# Editing a nanobody against an archaeal ArsR family regulator

The starting design is a 120-residue nanobody (VHH) modelled against an ArsR family transcriptional regulator from a Candidatus Bathyarchaeota archaeon.

Target sequence: MLKILFGDNALTKILDFFLENRFWDYTKTDVAREAEVSRVQLYRVWPILEKLRIVKPSRKIGATVLYKANTESPIFKKLSELALEIASKAHEETIKEEEKVAVPVEA

Starting nanobody: QVQLQESGGGLVQAGGSLRLSCAASGSIFIILETGWYRQAPGKQRELVAAINSRGTSKYANSVKGRFTISRDNAANTVYLQMNSLKPEDTAVYYCNVLGYGRGRGDYDYWGQGTQVTVSS

Computed backbone of the complex, before any changes:
């Protein structure tokens, strides 16, 4: 979603992860694994996500904190609206291409 | 407008299986994430399983290894295969869909629920 506009990098991978995974909470290690970023890249990005309240602590298991998408954050809401608009526009262009000719474009 | 149709509930013996379906119809065109919740009488609603737009699934510990969530993107349908059912699985099961409807922003849709009853 955000990767389409801003490119495929650590920040957009983590942002798209939380936009697509809102129901559960995750450790930072889980986020790095699932978003396919290195732990170093995650730790460099993470402070801004917390500062802008895009993510929030959910619970603590021992010393480990689990985090969740902060769906109530105004910044998160705007990111969600942008990501969905980007996805909606890309979907519309795909529909137009499929309606033109009966040649399959998918492998 | 978006409509969710849940189906597949019913009465089953312990050790049995059921498959729940959640079909989205109407103006929805992108499903972002789907979750199955359940609520037993006198208890709070709990998240059982969820699947995202990439097909990645996650489960509550109480159902891990017994339940499988899956998605058919062409049909806008999400399934919950429930195996090795126990009386403790008795609840109303709710589908919750986060998606994008045509002409509107993102929406959080809930089904009306389907009863699952597991007899001992």
């Amino acid at each position: 979603m955000l990767k389409i506009l801003f490119g495929d990098n650590a920040l957009t991978k983590i942002l798209d992860f939380f936009l697509e995974n809102r129901f559960w909470d995750y450790t930072k290690t889980d986020v790095a694994r699932e978003a396919e970023v290195s732990r170093v890249q995650l730790y460099r990005v993470w402070p801004i996500l917390e500062k802008l309240r895009i993510v929030k602590p959910s619970r603590k298991i021992g010393a480990t904190v689990l985090y969740k998408a902060n769906t109530e954050s105004p910044i998160f809401k705007k990111l969600s609206e942008l990501a969905l608009e980007i996805a909606s526009k890309a979907h519309e262009e795909t529909i137009k291409e499929e309606e033109k000719v009966a040649v399959p474009v998918e492998a | 407008q978006v409509q969710l149709q849940e189906s597949g509930g019913g009465l089953v013996q312990a050790g049995g299986s059921l498959r729940l379906s959640c079909a989205a119809s109407g103006s929805i065109f992108i499903i972002l994430e789907t979750g199955w919740y359940r609520q037993a009488p006198g208890k709070q609603r709990e998240l059982v399983a969820a699947i995202n737009s990439r097909g990645t699934s996650k489960y509550a510990n109480s159902v891990k290894g017994r339940f499988t969530i899956s998605r058919d993107n062409a049909a806008n349908t999400v399934y919950l295969q429930m195996n090795s059912l126990k009386p403790e699985d008795t609840a109303v099961y709710y589908c919750n869909v986060l998606g994008y409807g045509r002409g509107r922003g993102d929406y959080d849709y809930w089904g009306q629920g389907t009863q699952v009853t597991v007899s001992s």

Residues are numbered sequentially along each chain, not by an antibody scheme. All structures and outcomes here are predictions from a structural model, unverified by experiment.

The nanobody sits across a target loop, Asn21 to Tyr26, and a neighboring helical surface. Its Glu33, Leu47, Ala50, Asn52, Lys58 and Leu98 line the loop, while Phe29, Tyr100 and Asp106 meet the helical stretch from Ser80 to His91. Asp106 also forms a salt bridge with target Arg22, as Arg54 does with target Glu20.

Each design edits the running best, initially this nanobody, and is compared with it.

## T34I

If the nanobody is edited by T34I, it is predicted to bind about as strongly. Thr34 in CDR1 only grazes target Phe23, and isoleucine does the same. Trading a hydroxyl for more hydrocarbon apparently offers little when the side chain stays at the margin. The edit is not kept.

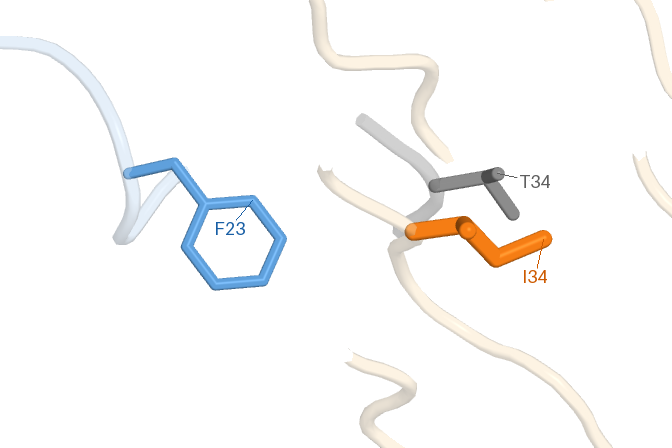
T34I beside target Phe23, with the old side chain in gray, the new one in orange and target residues in blue. Dashes in these pictures mark polar contacts in a single prediction; the text follows the consensus of the predictions, so the two can differ.

## L98V

For the L98V variant, predicted affinity rises relative to the running best. Leu98 in CDR3 rests against target Arg22, whereas valine reaches both Arg22 and Phe23. The shorter, branched side chain may let the target loop settle closer. Elsewhere, nanobody Lys58 gains a salt bridge with target Glu34, while Asp106 loses its links to target Arg22 and Ser80, so the gain could reflect a wider adjustment. L98V is carried forward.

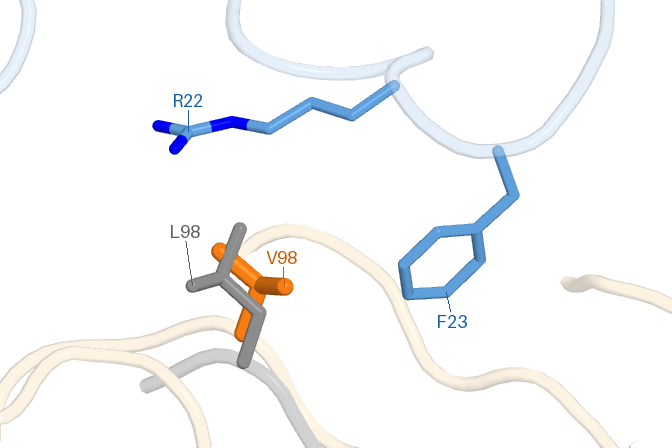
L98V with target Arg22 and Phe23.

## L32I

Relative to the running best, L32I seems to disfavor complex formation in the model. Leu32 in CDR1 lies against target Met1. Isoleucine meets Glu20 instead, and nanobody Tyr37 picks up target Phe23. Moving the branch nearer the backbone thus exchanges a hydrophobic partner for a charged one, plausibly a poorer match. Leu32 stays.

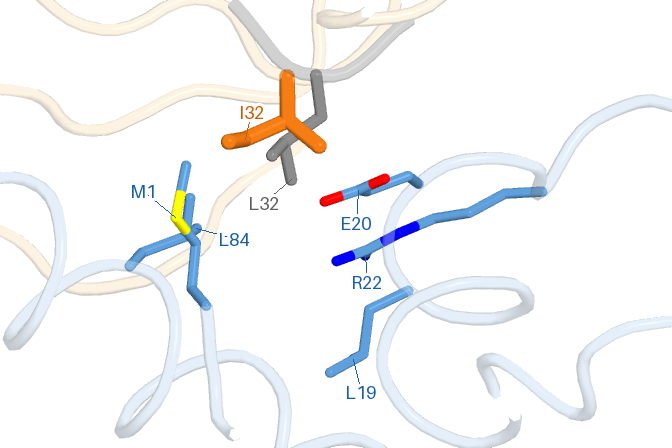
L32I among target Met1, Leu19, Glu20, Arg22 and Leu84.

## N52D

Consider N52D, which is predicted to worsen binding greatly. Asn52 in CDR2 hydrogen-bonds to target Asn21. With aspartate, the model finds no reliable placement for the nanobody, so there are no new contacts to inspect. Aspartate lacks the amide's hydrogen-bond donor and would put a negative charge near target Glu20, and either change could be responsible. Asn52 is retained.

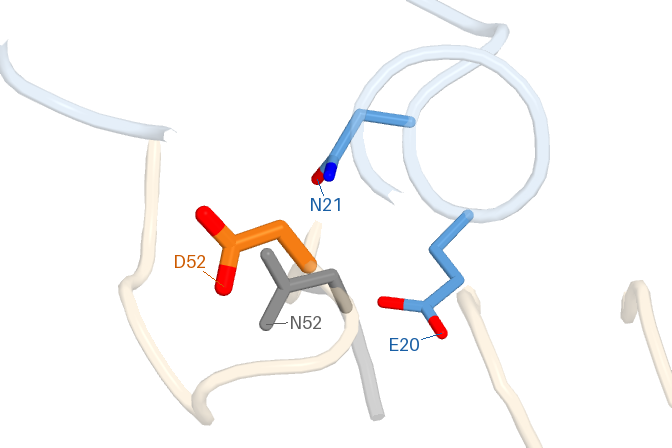
N52D near target Glu20 and Asn21.

## Y100W

Upon Y100W, the complex is predicted to form more readily. Tyr100 in CDR3 leans on target Leu84. Tryptophan keeps that contact, extends to Met1 and Ala83, and hydrogen-bonds to Ser80. Its larger ring seems well suited to this mostly hydrophobic patch. Nanobody Leu32 gives up Met1, but Asp106 recovers its salt bridge with target Arg22 and its hydrogen bond to Ser80. Y100W joins L98V in the running best.

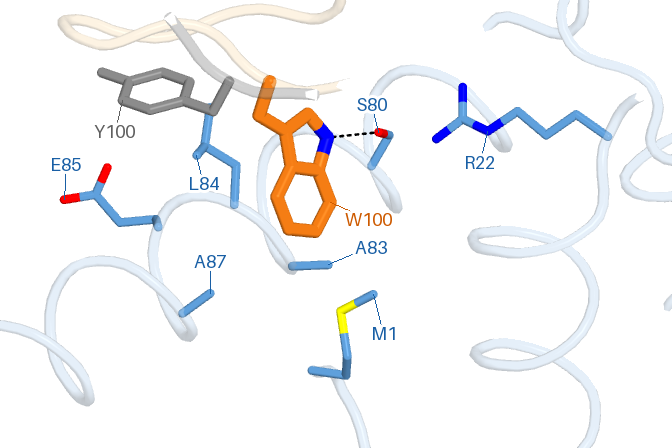
Y100W with target Met1, Arg22, Ser80, Ala83, Leu84, Glu85 and Ala87.

## F29E and D106E

The design pairing F29E with D106E is a predicted regression from the running best. Phe29 in CDR1 covers target Leu84, Ala87, Ser88 and His91, whereas glutamate offers only a hydrogen bond to Ser88. In CDR3, Glu106 preserves aspartate's links to target Arg22 and Ser80 and adds contact with Leu84.

Nanobody Ile30 and Leu32 gain contacts on the helix, but Trp100 leaves target Met1, Ser80 and Ala83 for Glu85. Losing the aromatic cover is a plausible cause, though this design cannot separate the edits. Neither is kept.

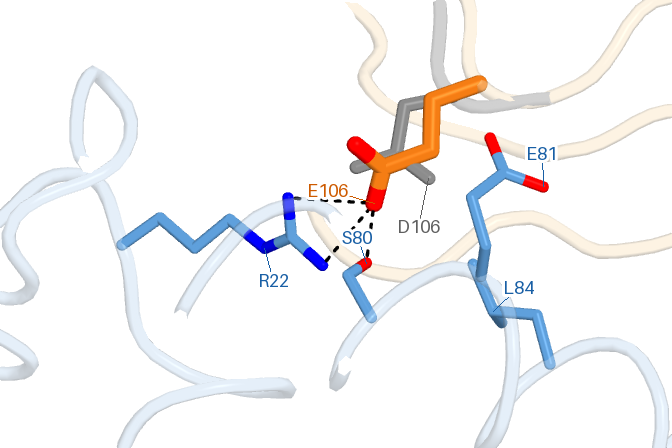
D106E with target Arg22, Ser80, Glu81 and Leu84.

## K58L

If the nanobody is edited by K58L, it is expected to bind far less strongly. Lys58 in CDR2 lies along target Trp24 and Tyr26, and so does leucine, so these contacts do not explain the drop. Lysine's positive tip may matter, since it can interact favorably with aromatic rings and has paired with target Glu34 in an earlier design. Lys58 stays.

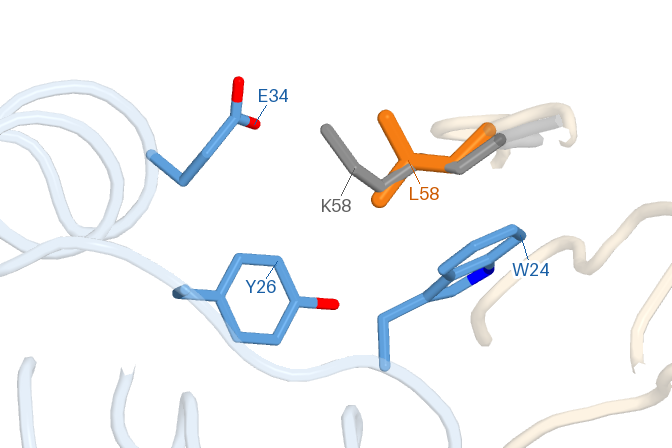
K58L with target Trp24, Tyr26 and Glu34.

## T34D and D106S

For the variant with T34D and D106S, predicted affinity falls sharply. Asp34, like threonine, hardly reaches target Phe23. Ser106 only brushes target Arg22, Ser80 and Leu84, giving up aspartate's salt bridge and hydrogen bond. Nanobody Trp100 gains contact with target Ala87, evidently too little to compensate. The lost bonds may hurt, as may a new charge near Phe23, and their shares are unknown. Both edits are dropped.

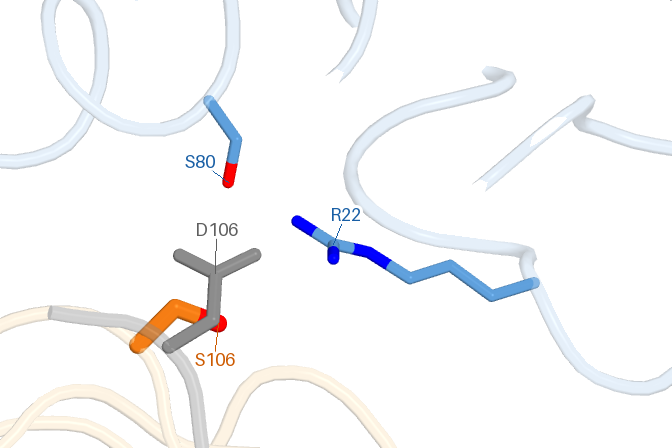
D106S with target Arg22 and Ser80.

## G105N

Relative to the running best, G105N seems to disfavor the modelled complex. Gly105 in CDR3 skims target Leu84, and asparagine skims Glu81 as well, without forming a steady bond. These faint contacts leave the result unexplained. Glycine may allow a backbone shape that helps position its neighbor Asp106. The edit is set aside.

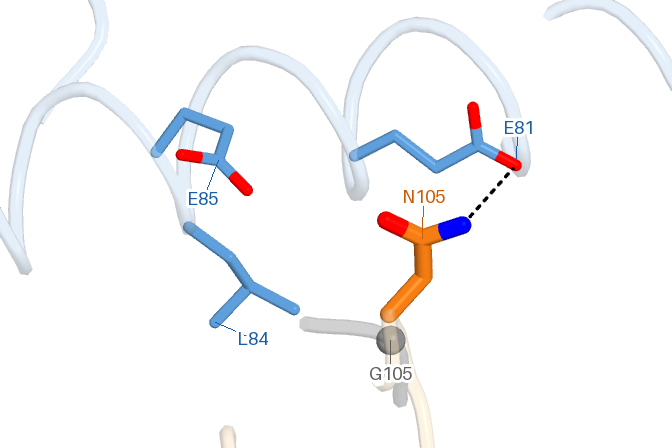
G105N near target Glu81, Leu84 and Glu85.

## E33S

Consider E33S, which is computed to weaken binding substantially. Glu33 in CDR1 nestles against target Asn21 and Phe23 and hydrogen-bonds to the backbone of Arg22 and Phe23. Serine keeps only the side-on contact with Phe23, probably because it is too short to reach that backbone.

The whole nanobody shifts. Its Phe29 loses target Leu84 and Ala87, and Trp100 loses Met1, while Ile30 and Leu32 pick up some of the vacated surface. This suggests that Glu33 holds the two proteins in register, and it is retained.

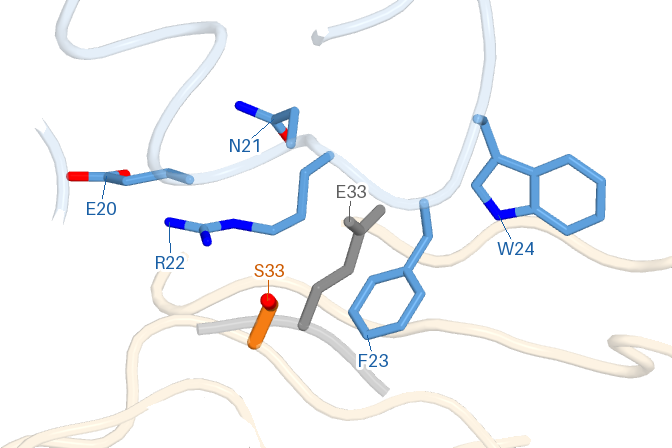
E33S against the target stretch from Glu20 to Trp24.

## D106T

Upon D106T, the complex is predicted to form less readily. Threonine trades aspartate's bonds with target Arg22 and Ser80 for hydrogen bonds to Glu81, including one through the backbone. Because this edit stands alone, it gives cleaner evidence than D106S that a small neutral side chain is a poor substitute for an acid facing Arg22. It is not kept.

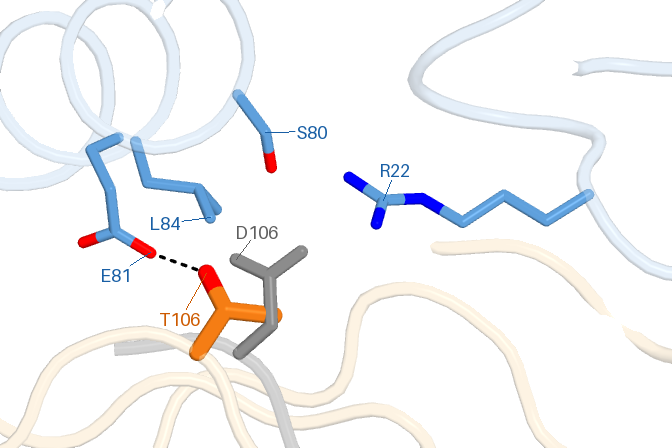
D106T with target Arg22, Ser80, Glu81 and Leu84.

## R104Y and D106E

The design pairing R104Y with D106E is a predicted improvement on the running best. Arg104 in CDR3 just reaches target Leu84, and tyrosine makes no lasting contact with the target. Glu106 maintains the salt bridge with target Arg22 and the hydrogen bond to Ser80. Elsewhere, nanobody Lys58 gains a backbone hydrogen bond with target Trp24.

The local contacts do not account for the gain. D106E also appears in the less favorable design with F29E, and neither edit here is tested alone, so the credit belongs to the pair. Both are carried forward.

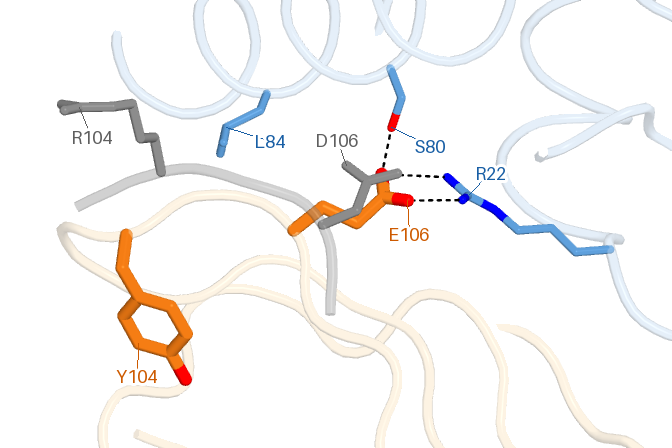
R104Y and D106E with target Arg22, Ser80 and Leu84.

## G35F

If the nanobody is edited by G35F, it is predicted to bind much less strongly. Gly35 in CDR1 has only a glancing contact with target Phe23, while phenylalanine presses against Phe23 and Trp24. Nanobody Ser53 also gains hydrogen bonds to target Glu20 and Asn21.

However, Ala50 loses target Phe23, Asn52 loses its hydrogen bond to Asn21, and Lys58 loses its backbone bond with Trp24. The new ring probably takes up room that the target loop needs, so added contact can still mean a poorer fit. Gly35 stays.

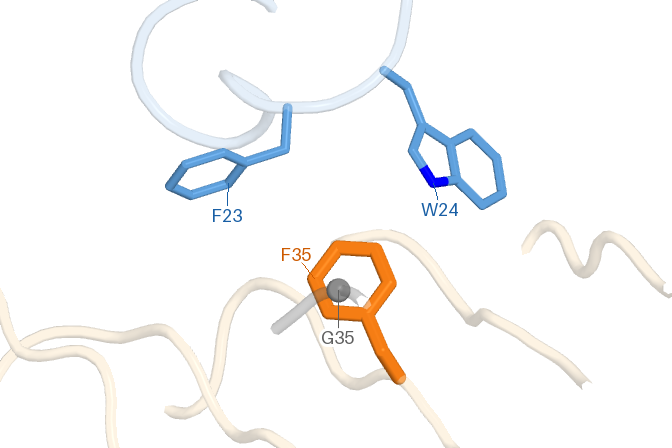
G35F with target Phe23 and Trp24.

## S57A

For the S57A variant, predicted affinity stays about level. Neither serine nor alanine at this CDR2 position touches the target consistently, so the hydroxyl appears dispensable. The running best is unchanged.

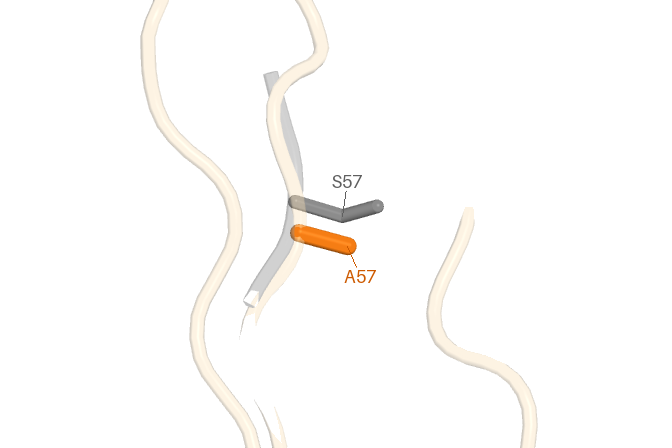
S57A, with no target residue close enough to be drawn.

## D108N

Relative to the running best, D108N seems to leave the modelled complex largely unaffected. Asp108 in CDR3 has no regular partner on the target, and neither does asparagine. Unlike the nearby acid at position 106, this one apparently contributes little. The edit is not adopted.

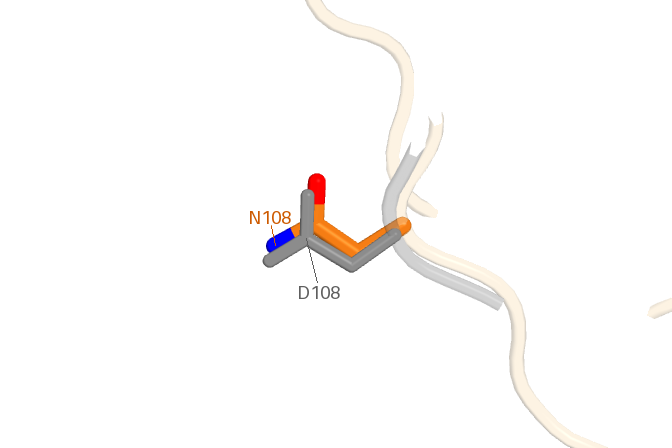
D108N, with no target residue near enough to show.

## T56S

Consider T56S, which is expected to leave binding roughly as it is. Threonine and serine at this CDR2 position both sit at the edge of target Glu34. Nanobody Ala50 loses contact with target Trp24, and Lys58 with Tyr26, without a clear cost. Thr56 is kept.

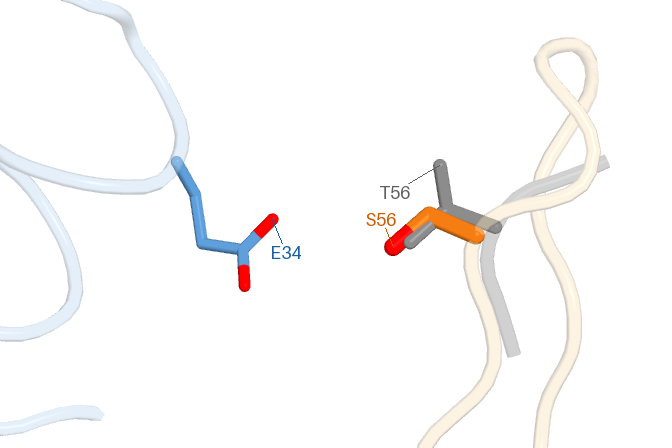
T56S beside target Glu34.

## The final design

The best design overall carries L98V, Y100W, R104Y and D106E, all in CDR3. It is predicted to bind far better than the starting nanobody, and its interface is modelled with confidence.

Final sequence: QVQLQESGGGLVQAGGSLRLSCAASGSIFIILETGWYRQAPGKQRELVAAINSRGTSKYANSVKGRFTISRDNAANTVYLQMNSLKPEDTAVYYCNVVGWGRGYGEYDYWGQGTQVTVSS

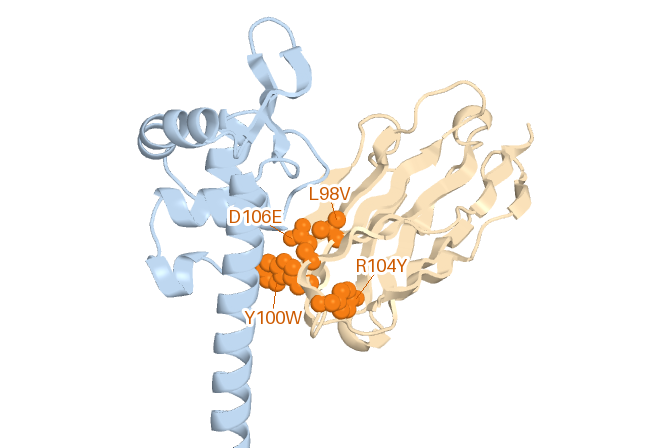
The final complex, with the target in pale blue, the nanobody in pale orange and the side chains that differ from the start as orange spheres.

## What this target wants from a binder

At the target loop, the predictions favor precise polar partners: Glu33 reaching the backbone of Arg22 and Phe23, and a neutral Asn52 bonding to Asn21. Target Phe23 and Trp24 sit against Leu47 and Ala50, with Gly35 leaving room. Compact valine is preferred to leucine at position 98, and lysine to leucine at position 58, alongside target Trp24 and Tyr26.

On the helical surface, the predictions favor aromatic cover. Trp100 spans target Met1, Ala83 and Leu84, and Phe29 lies over Leu84, Ala87, Ser88 and His91, though its role is not tested alone. Position 106 does best as an acid linking target Arg22 and Ser80, with glutamate favored in combination with Tyr104.

The predictions argue against bulk at binder position 35, a negative charge at 52, a short side chain at 33 and a small neutral one at 106. They also prefer Leu32 to isoleucine and Gly105 to asparagine. The conservative edits tried at peripheral positions 56, 57 and 108, like isoleucine at 34, make little predicted difference.